# Designing a helical minibinder against NirD

A tryptophan on a beta strand, amid acidic side chains, marks this site on the bacterial nitrite reductase small subunit NirD. A 92-residue minibinder faces it with its second and third helices. All structures here are computed rather than measured, so every effect on binding is a prediction.

Target sequence: MGDFVKVAQKSDIPKDGGKCVEVEDKQIAIFQVDGEYYAIDNICPHQGGPLDEGDLDDTTVTCPWHGWEYNVTNGENLDDPDVKQDTYAVKVDGDDILVEV

Starting binder: SEREALLRRYRRDAEQAEENLRRLGPIARRIADREDEPAEKALRRYEQYGKALGFLRRALAQGADEYDLRILFGSLRRAKARLLAAFRIALQ

The two are predicted to dock like this:
Amino acid sequence: MGDFVKVAQKSDIPKDGGKCVEVEDKQIAIFQVDGEYYAIDNICPHQGGPLDEGDLDDTTVTCPWHGWEYNVTNGENLDDPDVKQDTYAVKVDGDDILVEV
Amino acid sequence: SEREALLRRYRRDAEQAEENLRRLGPIARRIADREDEPAEKALRRYEQYGKALGFLRRALAQGADEYDLRILFGSLRRAKARLLAAFRIALQ
Repeated sequence: MGDFVKVAQKSDIPKDGGKCVEVEDKQIAIFQVDGEYYAIDNICPHQGGPLDEGDLDDTTVTCPWHGWEYNVTNGENLDDPDVKQDTYAVKVDGDDILVEV
Repeated sequence: SEREALLRRYRRDAEQAEENLRRLGPIARRIADREDEPAEKALRRYEQYGKALGFLRRALAQGADEYDLRILFGSLRRAKARLLAAFRIALQ
């Protein structure tokens, strides 16, 4: 697997939320939007809430702890452009989801 | 004080959001009988507006700082705009 690591199957990813995977020492949230897959840091920078457990509507995920919202395609907080989750490149190979770490 | 004026504004906005949810409730119930994508999205957006209001009201009750309140107020406004757009489509 060159620089990409298999982290999940397509069937692991909910349609209305995310899937947290652990690669090395990172928690990464995987989301599916209209057949495309996106990966961002799972830990909400506000107070550590788990974004994979948040509600996903279109490209917006809402942290379940305090309601902060992020665009999963680019990691940006919808209300503060200075708050941004790290993102990871995603590759799909058949049913496998791979993330570049 | 500026903080007190800000809190009064956010509480007023929260009260308006509660009223909006009450007014839209009957429409949401009519939409709930449908099984098409516009109806499903409209109901999801109605639910999300209620959740955004809940986050803001809890933050207000807990004395959250002005930064957190600004974030949640933005979220409430966005949820309202998205809901109204989704209802317009679903009711065409």

Mutations are always in the binder, and each design builds on the best design so far.

## Ser75 to Ala

Ser75 to Ala is predicted to improve binding and is carried forward. On helix 3, serine hydrogen-bonds to target Glu69, which alanine only grazes. Binder Arg82 gains a salt bridge to that glutamate, while Arg45 stops packing on target Asp57. The hydroxyl seems dispensable, and alanine's preference for helices may contribute.

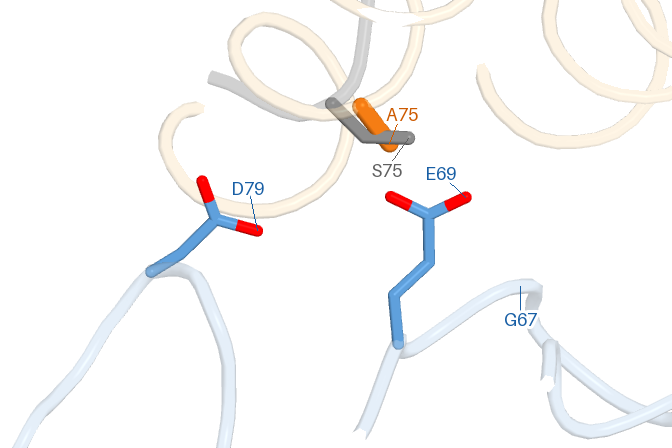
Ser75 to Ala near target Gly67, Glu69 and Asp79, with the old side chain gray, the new one orange and target residues blue. Only one of the repeated predictions is pictured each time, with dashes for its possible hydrogen bonds; the text goes by what most predictions agree on, which may be fewer bonds.

## Gln48 to Tyr

Gln48 to Tyr leaves predicted binding about the same and is not kept. The helix 2 glutamine hardly reaches target Asp55 and Asp57, whereas tyrosine packs against both. Possibly offsetting this, binder Phe55 loses its packing on target Trp65, and Arg82 its bridge to target Glu69.

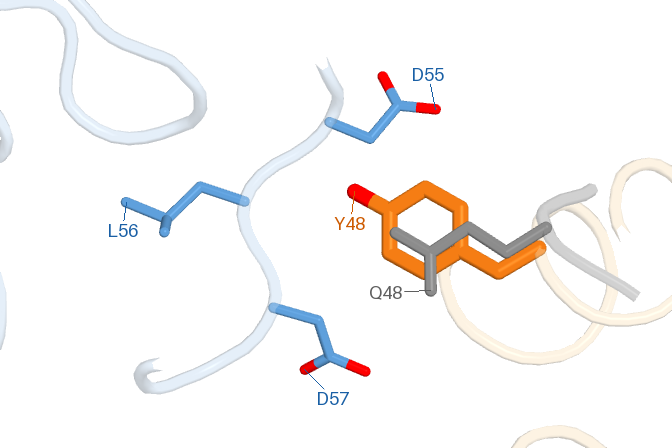
Gln48 to Tyr beside target Asp55, Leu56 and Asp57.

## Arg44 to His

With Arg44 to His, the modelled interaction is essentially unchanged, so arginine stays. Its hydrogen bond from helix 2 to the backbone of target Leu56 gives way to glancing contacts, while binder Gln48 settles against target Asp55. That bond appears to matter little.

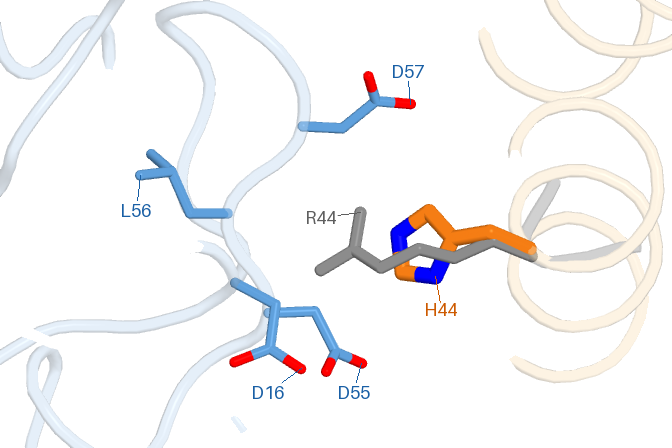
Arg44 to His with target Asp16, Asp55, Leu56 and Asp57.

## Arg45 to Ile

Arg45 to Ile is expected to hurt binding and is dropped. Arginine on helix 2 forms a salt bridge with target Asp57, which the shorter, uncharged isoleucine scarcely touches. Binder Arg82 picks up that aspartate but releases target Thr60, apparently an inadequate trade.

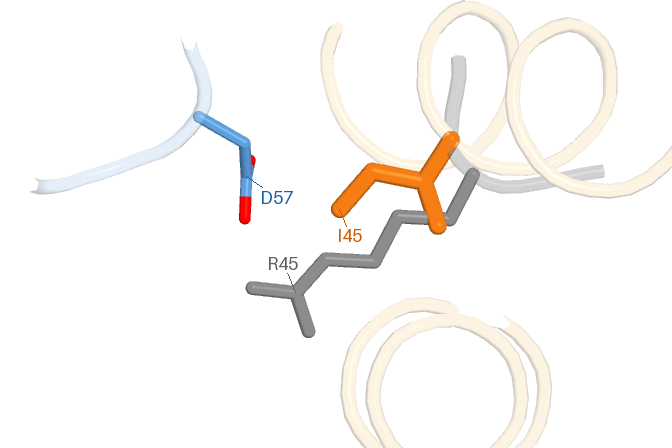
Arg45 to Ile opposite target Asp57.

## Lys51 to Arg

Lys51 to Arg weakens the modelled interaction, so lysine remains. Both side chains bridge from helix 2 to target Asp55. Binder Gln48 gains contacts and Arg82 loses its bridge to target Glu69, but these shifts offer no clear explanation.

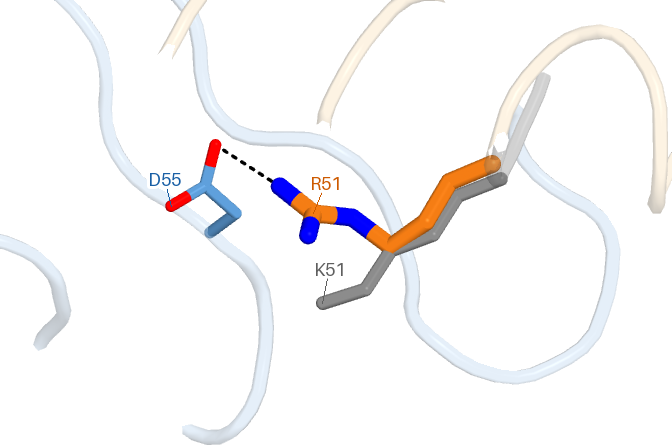
Lys51 to Arg opposite target Asp55.

## Arg78 to Val

Arg78 to Val is predicted to impair binding severely and is discarded. From helix 3, arginine bridges target Glu69 and Asp79 and packs against target Leu78. With valine, the binder cannot be placed reliably, plausibly because a short, neutral side chain reaches and complements neither acid.

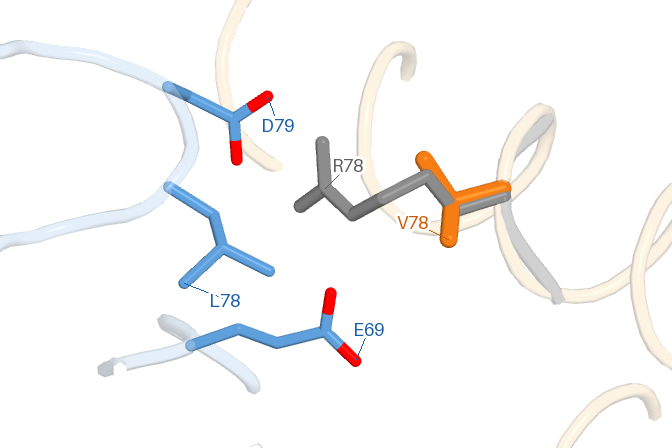
Arg78 to Val, overlaid on the earlier design's pose, with target Glu69, Leu78 and Asp79.

## Tyr67 to Arg

Tyr67 to Arg makes the modelled interaction much weaker and is set aside. The helix 3 tyrosine lies against target Trp68 and Asp80 and hydrogen-bonds to the latter. Arginine makes a salt bridge to that aspartate but leaves the tryptophan, and binder Arg82 loses target Glu69. A long, charged side chain may fit this spot poorly.

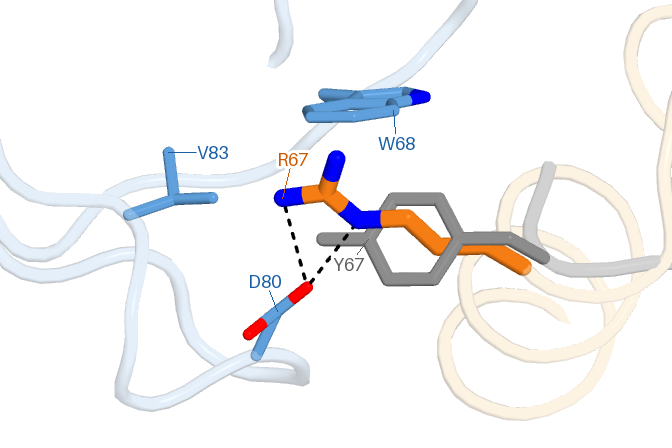
Tyr67 to Arg near target Trp68, Asp80 and Val83.

## Arg78 to Tyr

Arg78 to Tyr is expected to hurt binding greatly and is not retained. As with valine, no trustworthy pose emerges. Bulk and a hydroxyl apparently cannot replace arginine's salt bridges to target Glu69 and Asp79.

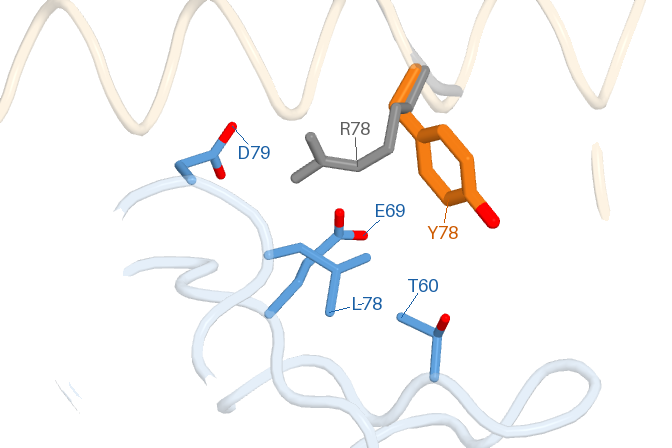
Arg78 to Tyr, overlaid on the earlier design's pose, with target Thr60, Glu69, Leu78 and Asp79.

## Gln48 to Arg

Gln48 to Arg strengthens the modelled interaction, and this becomes the best design so far. Where glutamine only brushes the surface, arginine packs and forms a salt bridge with target Asp57 and hydrogen-bonds to the backbone of target Leu56. The gain comes despite binder Arg82 losing target Glu69. Since tyrosine added packing without benefit, charge probably makes the difference.

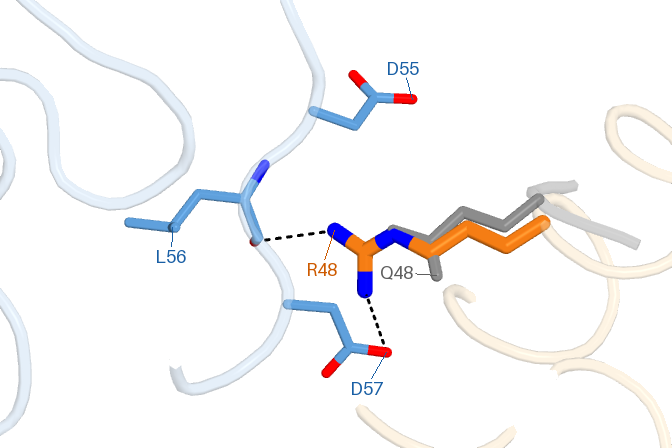
Gln48 to Arg beside target Asp55, Leu56 and Asp57.

## Arg82 to Pro

Arg82 to Pro is predicted to impair binding sharply, so arginine is kept. Its hydrogen bond to target Thr60 disappears, and proline makes no lasting contact. Binder Asp68 also loses its bond to target His46. Proline lacks the backbone NH that a helix needs, so distortion of helix 3 may matter more than the missing side chain.

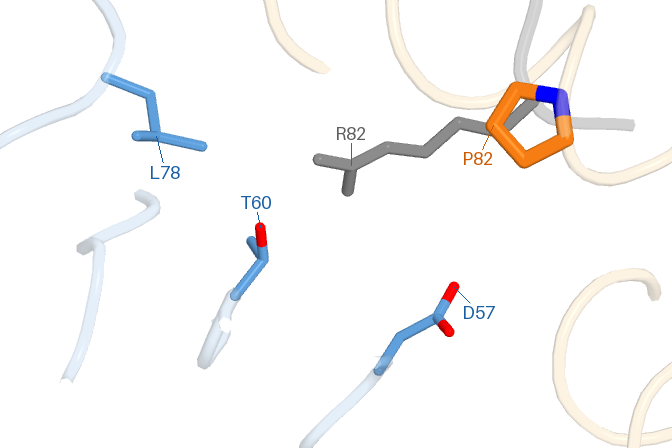
Arg82 to Pro with target Asp57, Thr60 and Leu78.

## Arg78 to Asp

With Arg78 to Asp, the modelled interaction gets far weaker, and the mutation is abandoned. A negative charge now sits close to target Glu69 and Asp79, replacing salt bridges with likely repulsion. Together with valine and tyrosine, this points to a need for a long, positive side chain.

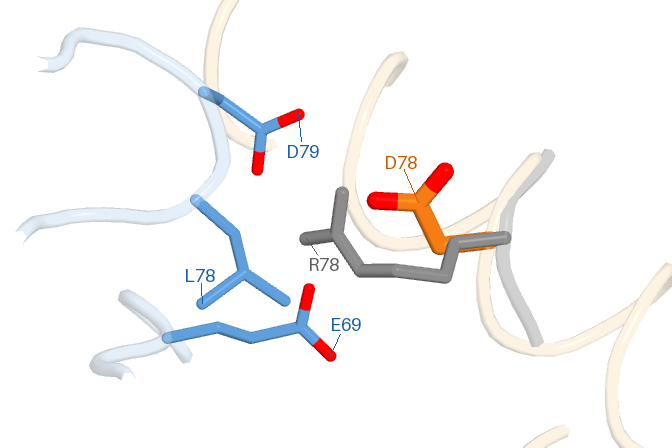
Arg78 to Asp near target Glu69, Leu78 and Asp79.

## Ala52 to Asn, Leu56 to Phe and Phe87 to Met

Together, Ala52 to Asn, Leu56 to Phe and Phe87 to Met are predicted to improve binding, and all are carried forward. Asn52 on helix 2 hydrogen-bonds to target Glu69, where alanine had no steady contact. Binder positions 56 (helix 2) and 87 (helix 3) make no persistent target contact before or after. Binder Arg48 shifts from target Leu56 and Asp57 to bridge target Asp55 and pack on Thr62. The new hydrogen bond is a plausible contributor, but no single mutation can be credited.

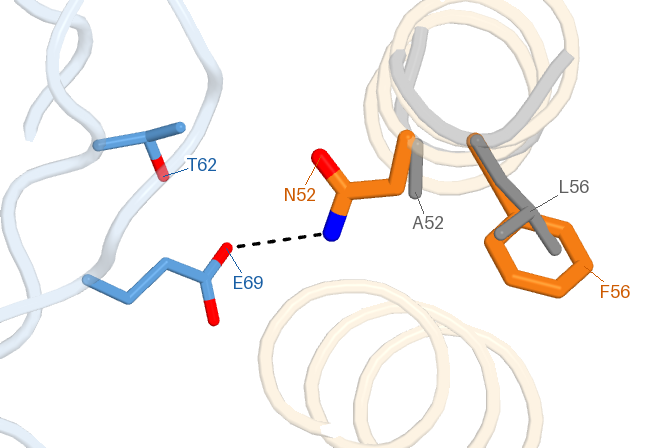
Ala52 to Asn and Leu56 to Phe, with target Thr62 and Glu69.

## Lys51 to Leu

Lys51 to Leu is expected to hurt binding and goes no further. Leucine cannot form lysine's salt bridge and only skims target Asp55, while binder Arg48 trades target Thr62 for Asp57. Because arginine also fared worse, lysine's shape may count along with its charge.

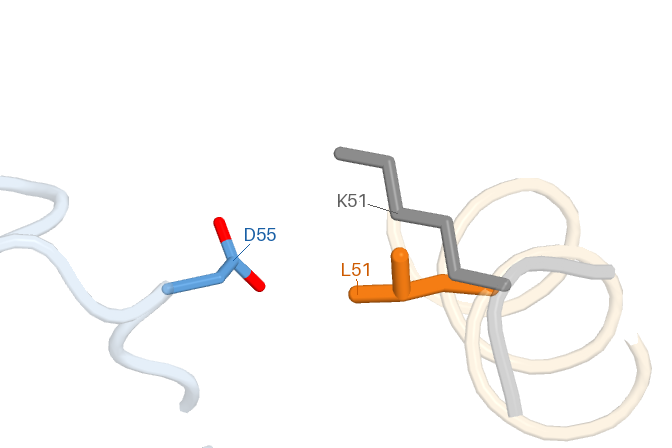
Lys51 to Leu opposite target Asp55.

## Arg48 to Met

Arg48 to Met gives a weaker modelled interaction, so arginine stays. Methionine packs on target Asp55 without a salt bridge and gives up target Thr62. Binder Arg44 finds target Asp16, while Asp68 loses target His46. Again, packing without charge seems insufficient at this position.

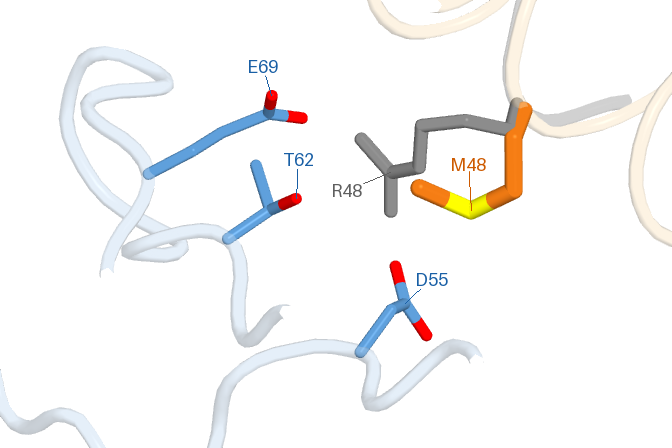
Arg48 to Met with target Asp55, Thr62 and Glu69.

## Arg45 to Gln

Arg45 to Gln is predicted to impair binding and is left behind. Arginine now bridges both target Asp57 and Asp58, whereas glutamine offers a neutral hydrogen bond to Asp57. Binder Lys41 loses target Asp58, and Arg48 moves back to target Asp57. As with isoleucine, the missing charge is the likely cost.

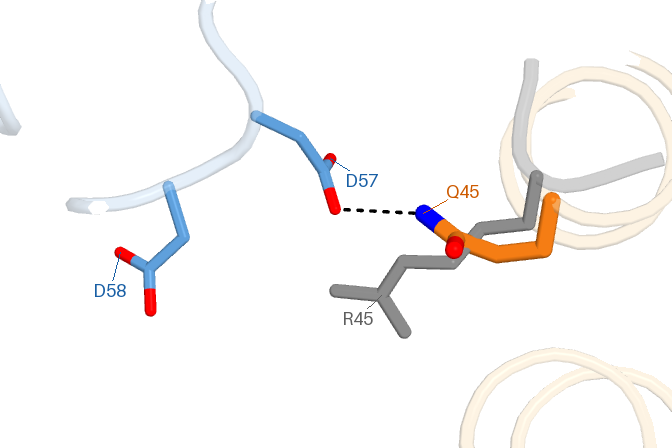
Arg45 to Gln opposite target Asp57 and Asp58.

## Tyr67 to Leu

Tyr67 to Leu has little predicted effect and is not adopted. Leucine loses the packing on target Trp68 and the hydrogen bond to target Asp80. Neighbours may compensate, as binder Asp68 engages the tryptophan and Ile71 packs on the aspartate. Lost tryptophan contact alone therefore seems unlikely to explain the earlier arginine result.

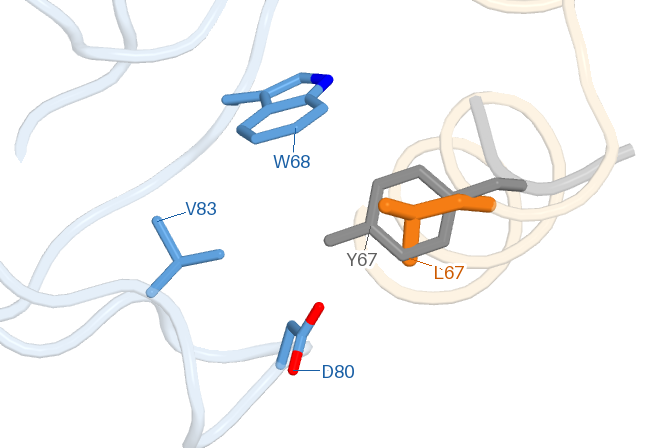
Tyr67 to Leu near target Trp68, Asp80 and Val83.

## Tyr67 to His

Tyr67 to His is expected neither to help nor to hurt, and tyrosine remains. The smaller ring still packs on target Trp68 and hydrogen-bonds to target Asp80, which binder Ile71 also touches. This position appears to accept varied, mostly uncharged side chains.

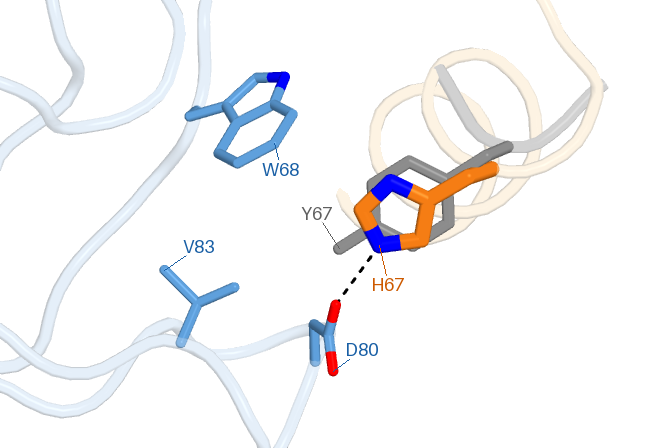
Tyr67 to His near target Trp68, Asp80 and Val83.

## Lys41 to Leu

After Lys41 to Leu, the modelled interaction holds roughly steady, and lysine is retained. Leucine on helix 2 only grazes target Asp57, and the bridges from both Lys41 and binder Arg45 to target Asp58 vanish. Pairing with this loop aspartate seems optional.

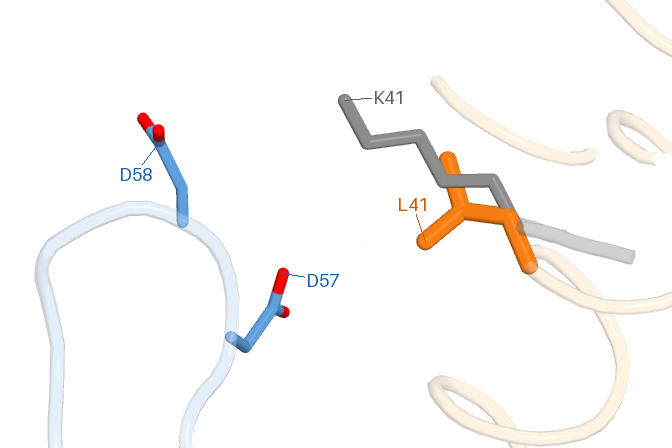
Lys41 to Leu near target Asp57 and Asp58.

## Phe55 to Pro, Arg70 to Met and Ile71 to Ala

Combined, Phe55 to Pro, Arg70 to Met and Ile71 to Ala are predicted to impair binding heavily, and none is kept. Phe55 on helix 2 covers target Pro64, Trp65, His66 and Gly67, all of which proline abandons. On helix 3, position 70 has only marginal contacts either way, and Ala71 keeps target Trp68 but loses Asp79. Binder Asn52 also releases target Glu69. Lost packing and a proline-strained helix are plausible causes, but the mutations' effects cannot be separated.

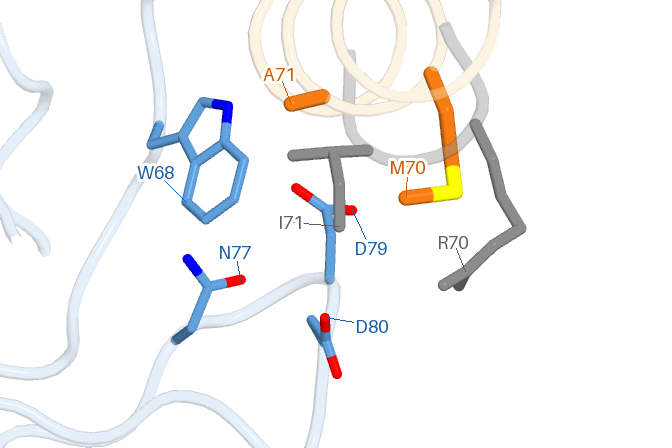
Ile71 to Ala and Arg70 to Met, with target Trp68, Asn77, Asp79 and Asp80.

## What NirD asks of a binder

The best design overall carries Gln48 to Arg, Ala52 to Asn, Leu56 to Phe, Ser75 to Ala and Phe87 to Met. It is predicted to bind far better than the starting design, with a confidently modelled interface.

Final binder: SEREALLRRYRRDAEQAEENLRRLGPIARRIADREDEPAEKALRRYERYGKNLGFFRRALAQGADEYDLRILFGALRRAKARLLAAMRIALQ

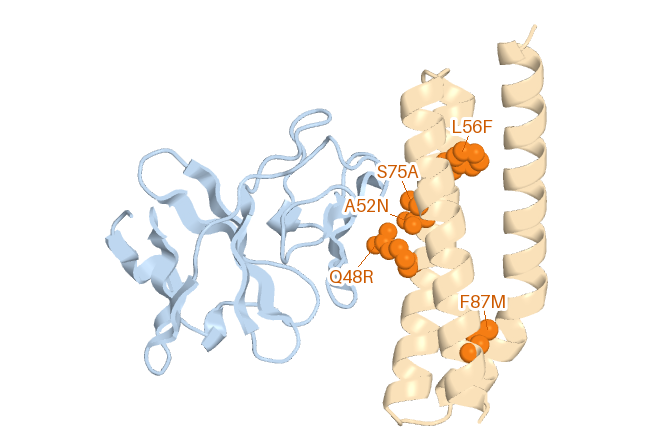
The final complex, with the target pale blue, the binder pale orange and side chains that differ from the start as orange spheres.

The predictions favor well-placed positive charges on the binder. The clearest is Arg78, spanning target Glu69 and Asp79. On helix 2, they favor Arg45 against target Asp57, with Arg48 and specifically Lys51 near target Asp55. Binder positions 41 and 44 look more forgiving.

Alongside these charges, the favored design packs Phe55 on the target's Pro64 to Gly67 stretch, places Ile71 on target Trp68 and hydrogen-bonds Asn52 to target Glu69, though none was tested alone. Alanine is preferred to serine at binder position 75, and position 67 accepts tyrosine, histidine or leucine.

The predictions argue against neutral or acidic replacements for Arg78, against removing the charge at binder positions 45, 48 or 51, and against proline within the contacting helices. They also disfavor arginine at positions 51 and 67, so even on this acidic surface, a salt bridge is no guarantee of a gain.